The target is a DUF1934 domain-containing protein from Staphylococcaceae. The site of interest lies mostly on its beta strands and mixes aromatic and aliphatic side chains with polar and charged ones.

Target sequence: MDKKETMYRINQVVDMNGERKRYEQTVTAEVLERKDRYLRYTEQLDDYEIDVVMRVGDDFIKIQRRGIINMNFHFQQGETTDTFYESPAGKHHFRINTIVLDIGEVAIEIRYELYDHNGKLGDYHYKIRKVG

The starting binder was a 120-residue nanobody: QVQLQESGGGLVQAGGSLRLSCAASGSKIDIYFVGWYRQAPGKQRELVAHSFSDDEPAYADSVKGRFTISRDNAKNTVYLQMNSLKPEDTAVYYCNAQSPDFTRSEGAYWGQGTQVTVSS

In silico complex, binder last:
Amino acid sequence: MDKKETMYRINQVVDMNGERKRYEQTVTAEVLERKDRYLRYTEQLDDYEIDVVMRVGDDFIKIQRRGIINMNFHFQQGETTDTFYESPAGKHHFRINTIVLDIGEVAIEIRYELYDHNGKLGDYHYKIRKVG
Amino acid sequence: QVQLQESGGGLVQAGGSLRLSCAASGSKIDIYFVGWYRQAPGKQRELVAHSFSDDEPAYADSVKGRFTISRDNAKNTVYLQMNSLKPEDTAVYYCNAQSPDFTRSEGAYWGQGTQVTVSS
């Protein structure tokens, strides 16, 4: 088992409803290398902990995010995939269209579109890279 | 930044009704989900209702059929109509705003809360 803790910087750009915003955070992840690379980390939002597991394959990324709200992101090169927001009150369905999926040793870059049943919500740019 | 202001709480007898309001201001990126949570003394904050971007709101089982969430996009305001109130609905009710992308560092936004007290 090849586990280690590594610091990553996450940058996001969200372009939605004619507005653009940028976000940045730093996380310390437990990294497990097997057939796929797994990153596990916890985000702290006020009184809540959110557990995140990112599975990095050759041409896909799956992100399971568990807190008050559970989400399962699936990014597949050049494909539209399903994701679900789950809460005790019910389930809400989104679709993700992955435009760019660039998986590297030290950095990962994802550009995608997010859709609900009414149509496109926005354009998203997500980057995660090793610090140092 | 997102600013949330709750109003409409108060004291009401069991079986009665109240309507809570949450006025939201800020970036539309950050206020995609707007909903209501509540916290009773000695308990954890729990979800009551969410207003999604469309016509399919979601409710906690304990309030289904009694509470209705609605949204006035022109006023950027979310309402919670609470009917058939019970003593166990007594709590501080909080408005909450969230983005549909929860992988970024900026998280949910909360109002300061409004007290609802249901007497028997």

Residues are numbered sequentially along each chain, without an antibody scheme. All structures and binding effects described here were computed, and none was measured.

## Step 1: Y59K, Q98D

With Y59K in CDR2 and Q98D in CDR3, predicted binding appeared diminished. Both changes put a charge at a neutral position, but neither this variant nor the starting nanobody could be placed reliably on the target, so no contact explained the loss. The starting design remained the current lead.

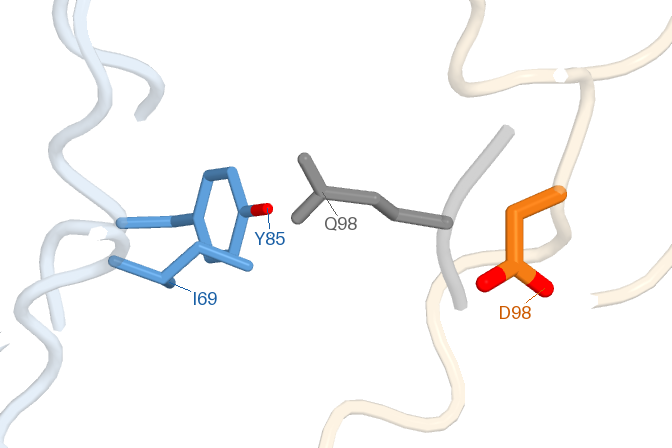
Q98D near target Ile69 and Tyr85, with the old side chain gray, the new one orange and target residues blue. Here and below, any dashes link polar atoms that lie close in one sampled model; only those that persist from model to model count as bonds in the text.

## Step 2: Y32D, F52S, T103D

Next came Y32D, F52S and T103D, which were predicted to hurt binding. They removed aromatic rings from CDR1 and CDR2 and added negative charge to CDR1 and CDR3. The modelled complex was too uncertain to show why this mattered, and the changes were dropped.

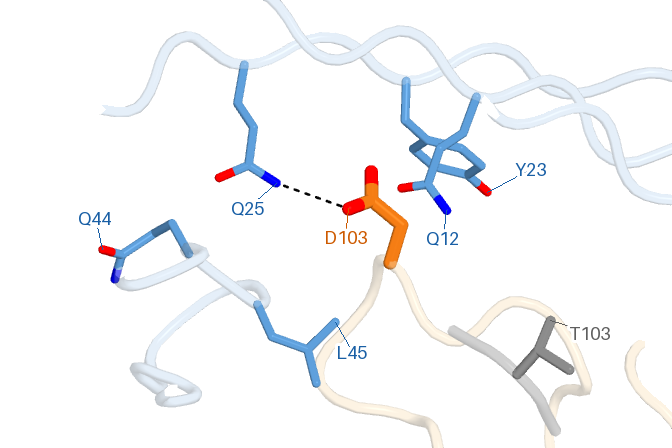
T103D near target Gln12, Tyr23, Gln25 and Leu45, with the old binder laid onto the new pose.

## Step 3: P100S, R104K, S105V

P100S, R104K and S105V yielded a binder expected to grip less firmly than the current lead. CDR3 lost a rigid proline, exchanged one positive side chain for another and gained a branched hydrophobic one. Its position on the target stayed unresolved, and nothing was kept.

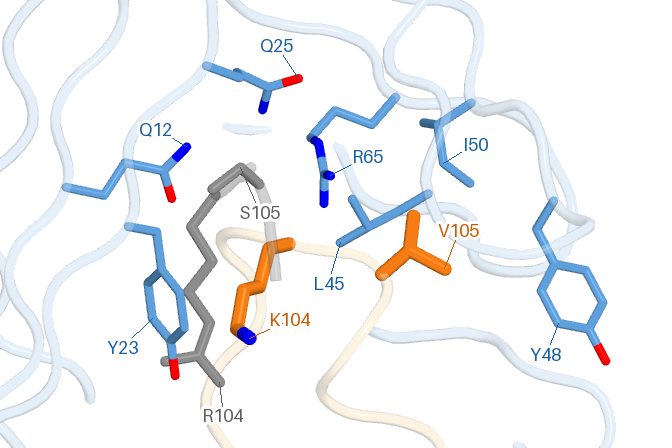
R104K and S105V near target Gln12, Tyr23, Leu45 and Arg65.

## Step 4: Y32H, F52D, Y59F

For Y32H, F52D and Y59F, modelled binding deteriorated. Three aromatic positions in CDR1 and CDR2 were altered, most drastically where a carboxylate replaced a phenyl ring. Again there were no trustworthy contacts to interpret, and the starting design stood.

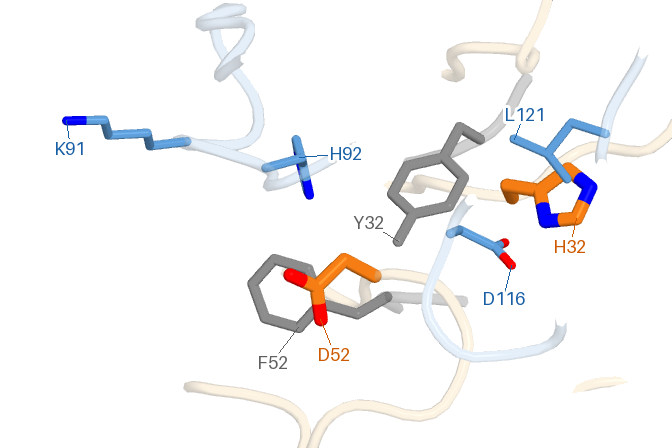
Y32H and F52D with target Lys91, His92, Asp116 and Leu121, the old binder laid onto the new pose.

## Step 5: S53R, A108Y

Predicted affinity after S53R and A108Y was greatly improved, and the nanobody now took a well-defined position. In CDR2, Arg53 formed a salt bridge with target Asp116 and lay against target Leu121. In CDR3, Tyr108 nestled among target Leu45, Tyr48, Ile68 and Ile69.

Arginine offers reach and charge that serine lacks, while tyrosine covers far more hydrophobic surface than alanine. Either or both may have anchored the binder, and both were carried forward.

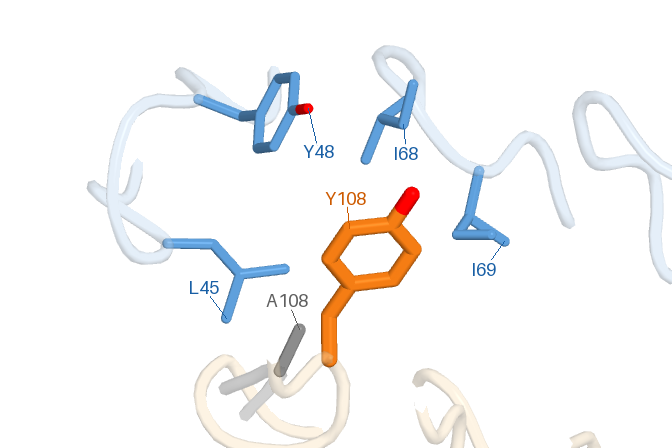
A108Y with target Leu45, Tyr48, Ile68 and Ile69.

## Step 6: G26T, G107F

In the presence of G26T and G107F, computed binding appeared sharply diminished. Binder Gly26 had made no consistent contact, and Gly107 had only grazed target Leu45. The variant had no dependable placement, perhaps because the larger residues crowded the interface or restricted the loops. Both glycines stayed.

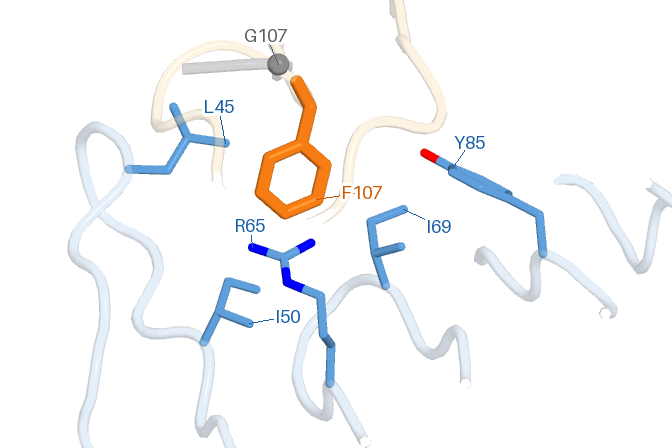
G107F near target Leu45, Ile50, Arg65, Ile69 and Tyr85.

## Step 7: P100Y, R104V, S105H, Y108I

Consider P100Y, R104V, S105H and Y108I, which were predicted to hurt binding badly. In the current lead, Pro100 had rested on target Phe94, Leu114 and Leu121, while binder Arg104 had hydrogen-bonded to target Tyr23. Binder Ser105 had met target Glu43, and the Tyr108 ring had covered its hydrophobic patch. Replacing all of these CDR3 contacts left no reliable pose and no single culprit, and the variant was discarded.

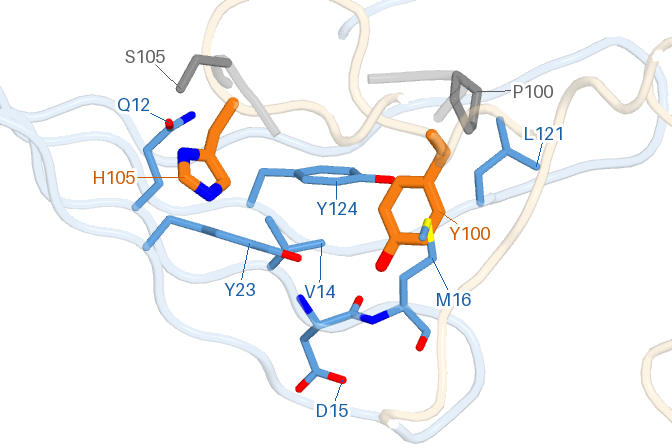
P100Y and S105H near target Val14, Met16, Tyr23 and Tyr124, with the variant laid onto the earlier pose.

## Step 8: I31N, D54A, F102S, T103L

I31N, D54A, F102S and T103L produced a binder expected to grip more firmly. Binder Thr103 had hydrogen-bonded to target Gln12 and Tyr112 and touched Phe73 and Tyr126. Leucine gave up those bonds but reached a wider cluster of target residues: Ile63, Phe73, Phe75, Tyr112 and Tyr126. Such a ring-lined pocket plausibly suited a nonpolar side chain.

In CDR1, where Ile31 had made no lasting contact, Asn31 hydrogen-bonded to target Asn17 and the Leu121 backbone. Binder Ser102 surrendered phenylalanine's broad packing, including on target Ile69, Met71 and Tyr85, while binder position 54 still only brushed target Asn118. The gains apparently outweighed the losses, and all four changes were kept.

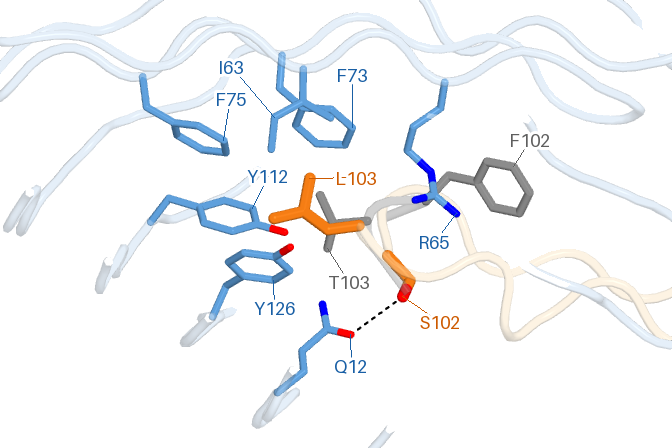
T103L and F102S with target Ile63, Arg65, Phe73, Phe75, Tyr112 and Tyr126.

## Step 9: F52L, P100A, S102G, L103D

With F52L, P100A, S102G and L103D, modelled binding deteriorated severely, and the pose became uncertain. Binder Phe52 and Pro100 had both leaned on target Phe94 and Leu121, whereas binder Ser102 had made little contact. Aspartate in place of binder Leu103 was a likely problem, since burying a charge among hydrophobic residues is costly, but its effect was not isolated. The current lead stood.

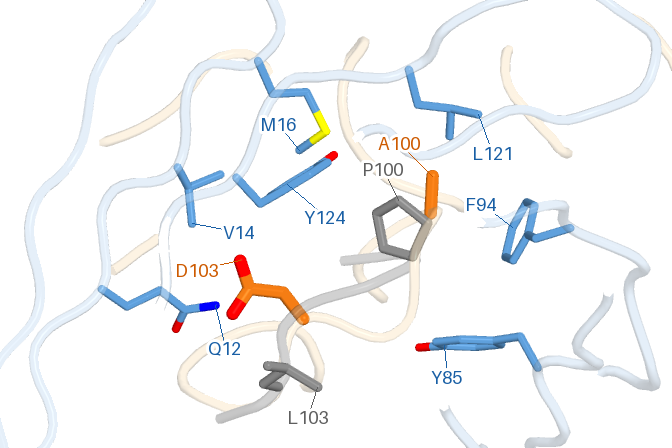
L103D and P100A near target Gln12, Met16, Phe94 and Tyr124, with the variant laid onto the earlier pose.

## Step 10: D30T, D55S, D101Q

Predicted affinity after D30T, D55S and D101Q was compromised. Binder Thr30 loosened the contact with target Asn17. Binder Ser55 removed a negative charge close to target Asp116, but also lost hydrogen bonds to target His117 and Asn118. Binder Gln101 lay against target Tyr85, where aspartate had met Leu114 and Tyr124. Any relief from repulsion seemed too small to repay the lost contacts, and none of the changes was retained.

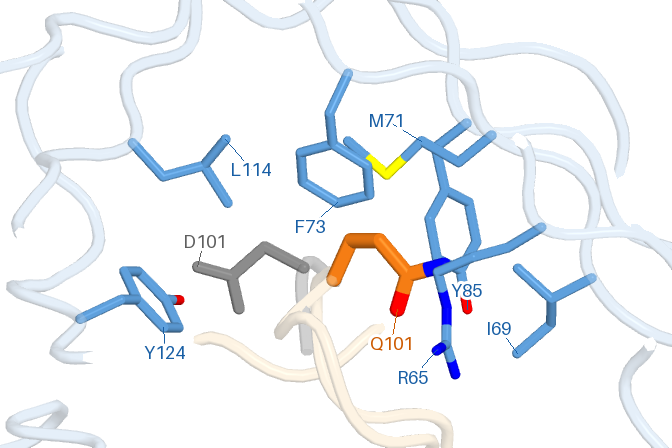
D101Q with target Arg65, Tyr85, Leu114 and Tyr124.

## Step 11: F33I, S99P, E106Q

With F33I, S99P and E106Q present, computed binding appeared enhanced. Binder Ile33 covered target Tyr85, His92 and Phe94 as phenylalanine had, suggesting that a ring was unnecessary. Binder Pro99 lost serine's backbone hydrogen bond to target Tyr85 and only skimmed Met16, though it may have stiffened CDR3 usefully.

Binder Gln106 stayed against target Tyr23, trading a hydrogen bond with it for one to the Glu24 backbone. CDR1 contacts shifted too, with Ser27 and Tyr32 bonding to target Glu19 and Lys21 as binder Gly26 and Lys28 let go of them. All three changes joined the current lead.

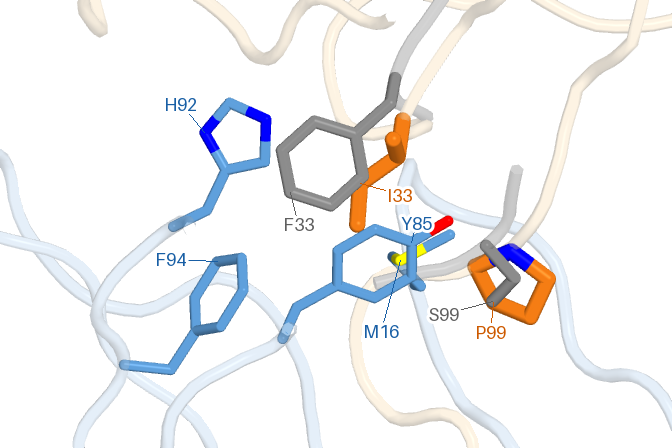
F33I and S99P with target Met16, Tyr85, His92 and Phe94.

## Step 12: D101N, L103S, R104Q

Now take D101N, L103S and R104Q, which were predicted to hurt binding. Binder Asn101 preserved aspartate's contacts with target Tyr112 and Tyr124. Binder Ser103 gained a hydrogen bond to target Gln12 but kept only Tyr126 of leucine's packing partners. Binder Gln104 lost arginine's bonds to target Gln12 and Arg65. An underfilled pocket was a plausible cause, and the variant was set aside.

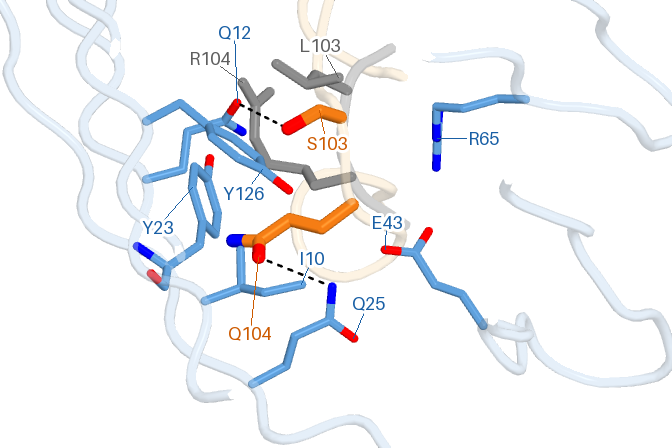
L103S and R104Q with target Gln12, Tyr23, Arg65 and Tyr126.

## Step 13: Y32R, Y108G

Y32R and Y108G gave a binder expected to hold the target less firmly. Binder Tyr32 had pressed on target Met16 and hydrogen-bonded to Lys21, while binder Tyr108 had covered target Leu45. Neither replacement made a steady contact. Arginine may have been unwelcome beside the positive lysine, and glycine had no side chain to offer. Both tyrosines stayed.

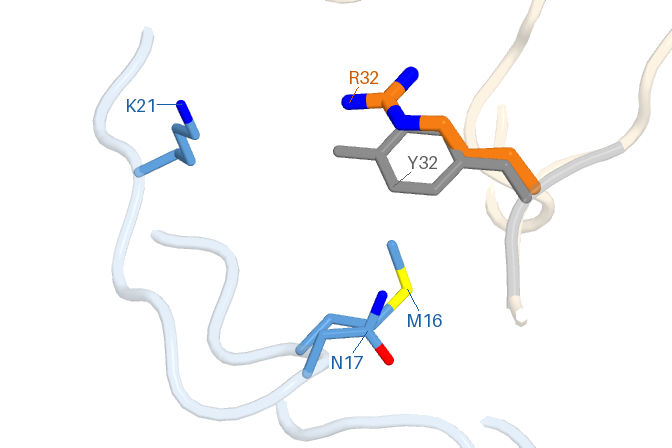
Y32R near target Met16, Asn17 and Lys21.

## Step 14: A58G, L103S, R104S

For A58G, L103S and R104S, modelled binding deteriorated steeply. Without its methyl group, binder position 58 lost most of its contact with target Ala89 and Gly90. Binder Ser103 again left the pocket largely vacant, packing only against target Phe73. Binder Ser104 still hydrogen-bonded to target Gln12 but no longer reached Tyr23. Lost packing probably contributed to the fall, and the changes were rejected.

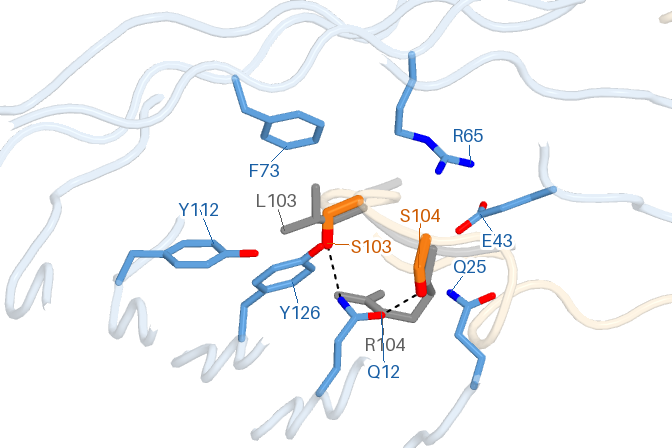
L103S and R104S with target Gln12, Arg65, Phe73, Tyr112 and Tyr126.

## Step 15: D101G, R104S, G107A

Predicted affinity after D101G, R104S and G107A was improved. Binder Asp101 had hydrogen-bonded to target Tyr112 and rested on Tyr124; glycine bonded to both through its backbone, perhaps by letting the loop settle closer. Binder Ser104 exchanged arginine's contacts for a hydrogen bond to target Gln25, and binder Ala107 set a methyl group against target Tyr23, which glycine had scarcely reached.

All three changes were kept. Because R104S was tolerated here, the loss in step 14 more likely came from L103S or A58G.

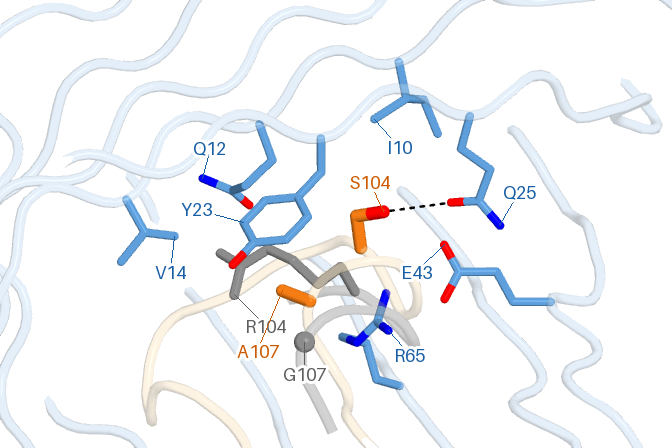
R104S and G107A with target Gln12, Tyr23, Gln25 and Arg65.

## Step 16: S27G, I33T, R53W, L103I

In the presence of S27G, I33T, R53W and L103I, computed binding appeared greatly diminished. Binder Gly27 lost the hydrogen bond to target Glu19, and binder Thr33 lost most of isoleucine's packing on target Tyr85 and Phe94. Binder Trp53 touched target Asp116 but could not form a salt bridge. Binder Ile103 stayed in the pocket yet missed target Ile63 and Tyr112, hinting that shape mattered as well as hydrophobicity. These effects could not be separated, and none of the changes was kept.

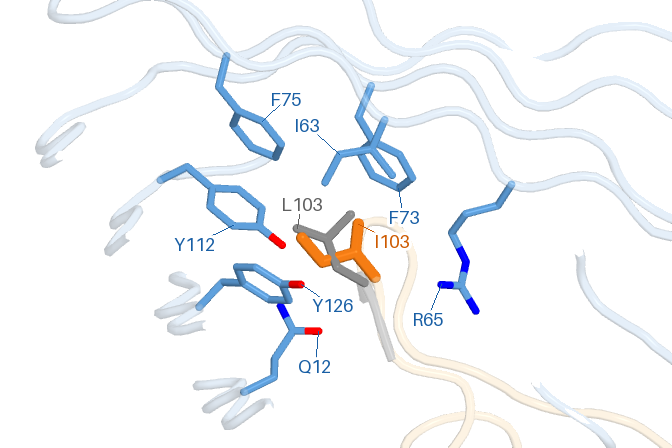
L103I with target Ile63, Phe73, Phe75, Tyr112 and Tyr126.

## The resulting design and what the predictions favor

The best design came from step 15 and also carried the changes from steps 5, 8 and 11. It had a confidently modelled interface and was predicted to bind far better than the start.

Final sequence: QVQLQESGGGLVQAGGSLRLSCAASGSKIDNYIVGWYRQAPGKQRELVAHSFRADEPAYADSVKGRFTISRDNAKNTVYLQMNSLKPEDTAVYYCNAQPPGSLSSQAYYWGQGTQVTVSS

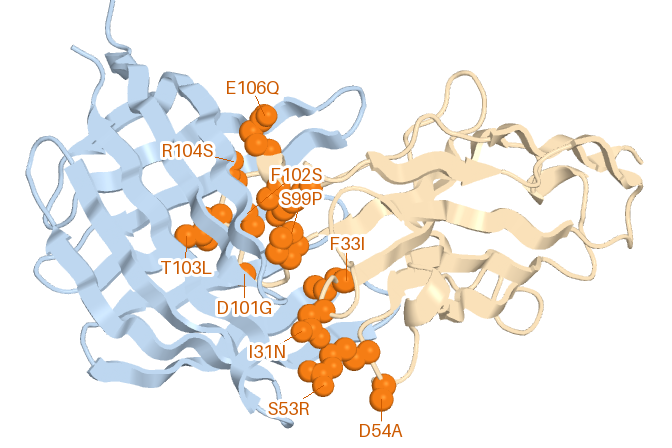
The final complex, with the target pale blue, the binder pale orange and side chains that differ from the start as orange spheres.

The predictions favor a CDR3 that lays hydrophobic side chains across the target's strands. Binder Leu103 occupies the pocket around target Phe73, Phe75 and Tyr112, binder Pro99 and Pro100 cover the surface around target Met16, and binder Tyr108 meets target Tyr48 and Ile50. Small residues suit the positions between them: glycine at 101 for backbone hydrogen bonds, serine at 104 for target Gln25, and alanine at 107 for target Tyr23.

In CDR2, they favor a positive Arg53 opposite target Asp116, with binder His50 and Phe52 against the aromatic surface around target His92. In CDR1, they favor a hydrophobic residue at 33, a ring at 32 against target Met16, and hydrogen-bonding side chains at 27 and 31 for target Glu19 and Asn17.

The models argue against small polar or charged residues at binder position 103, and against giving up binder Arg53, Pro100 or Tyr108. Because changes always came in groups, each of these preferences is an inference, and leucine at 103 has the most repeated support.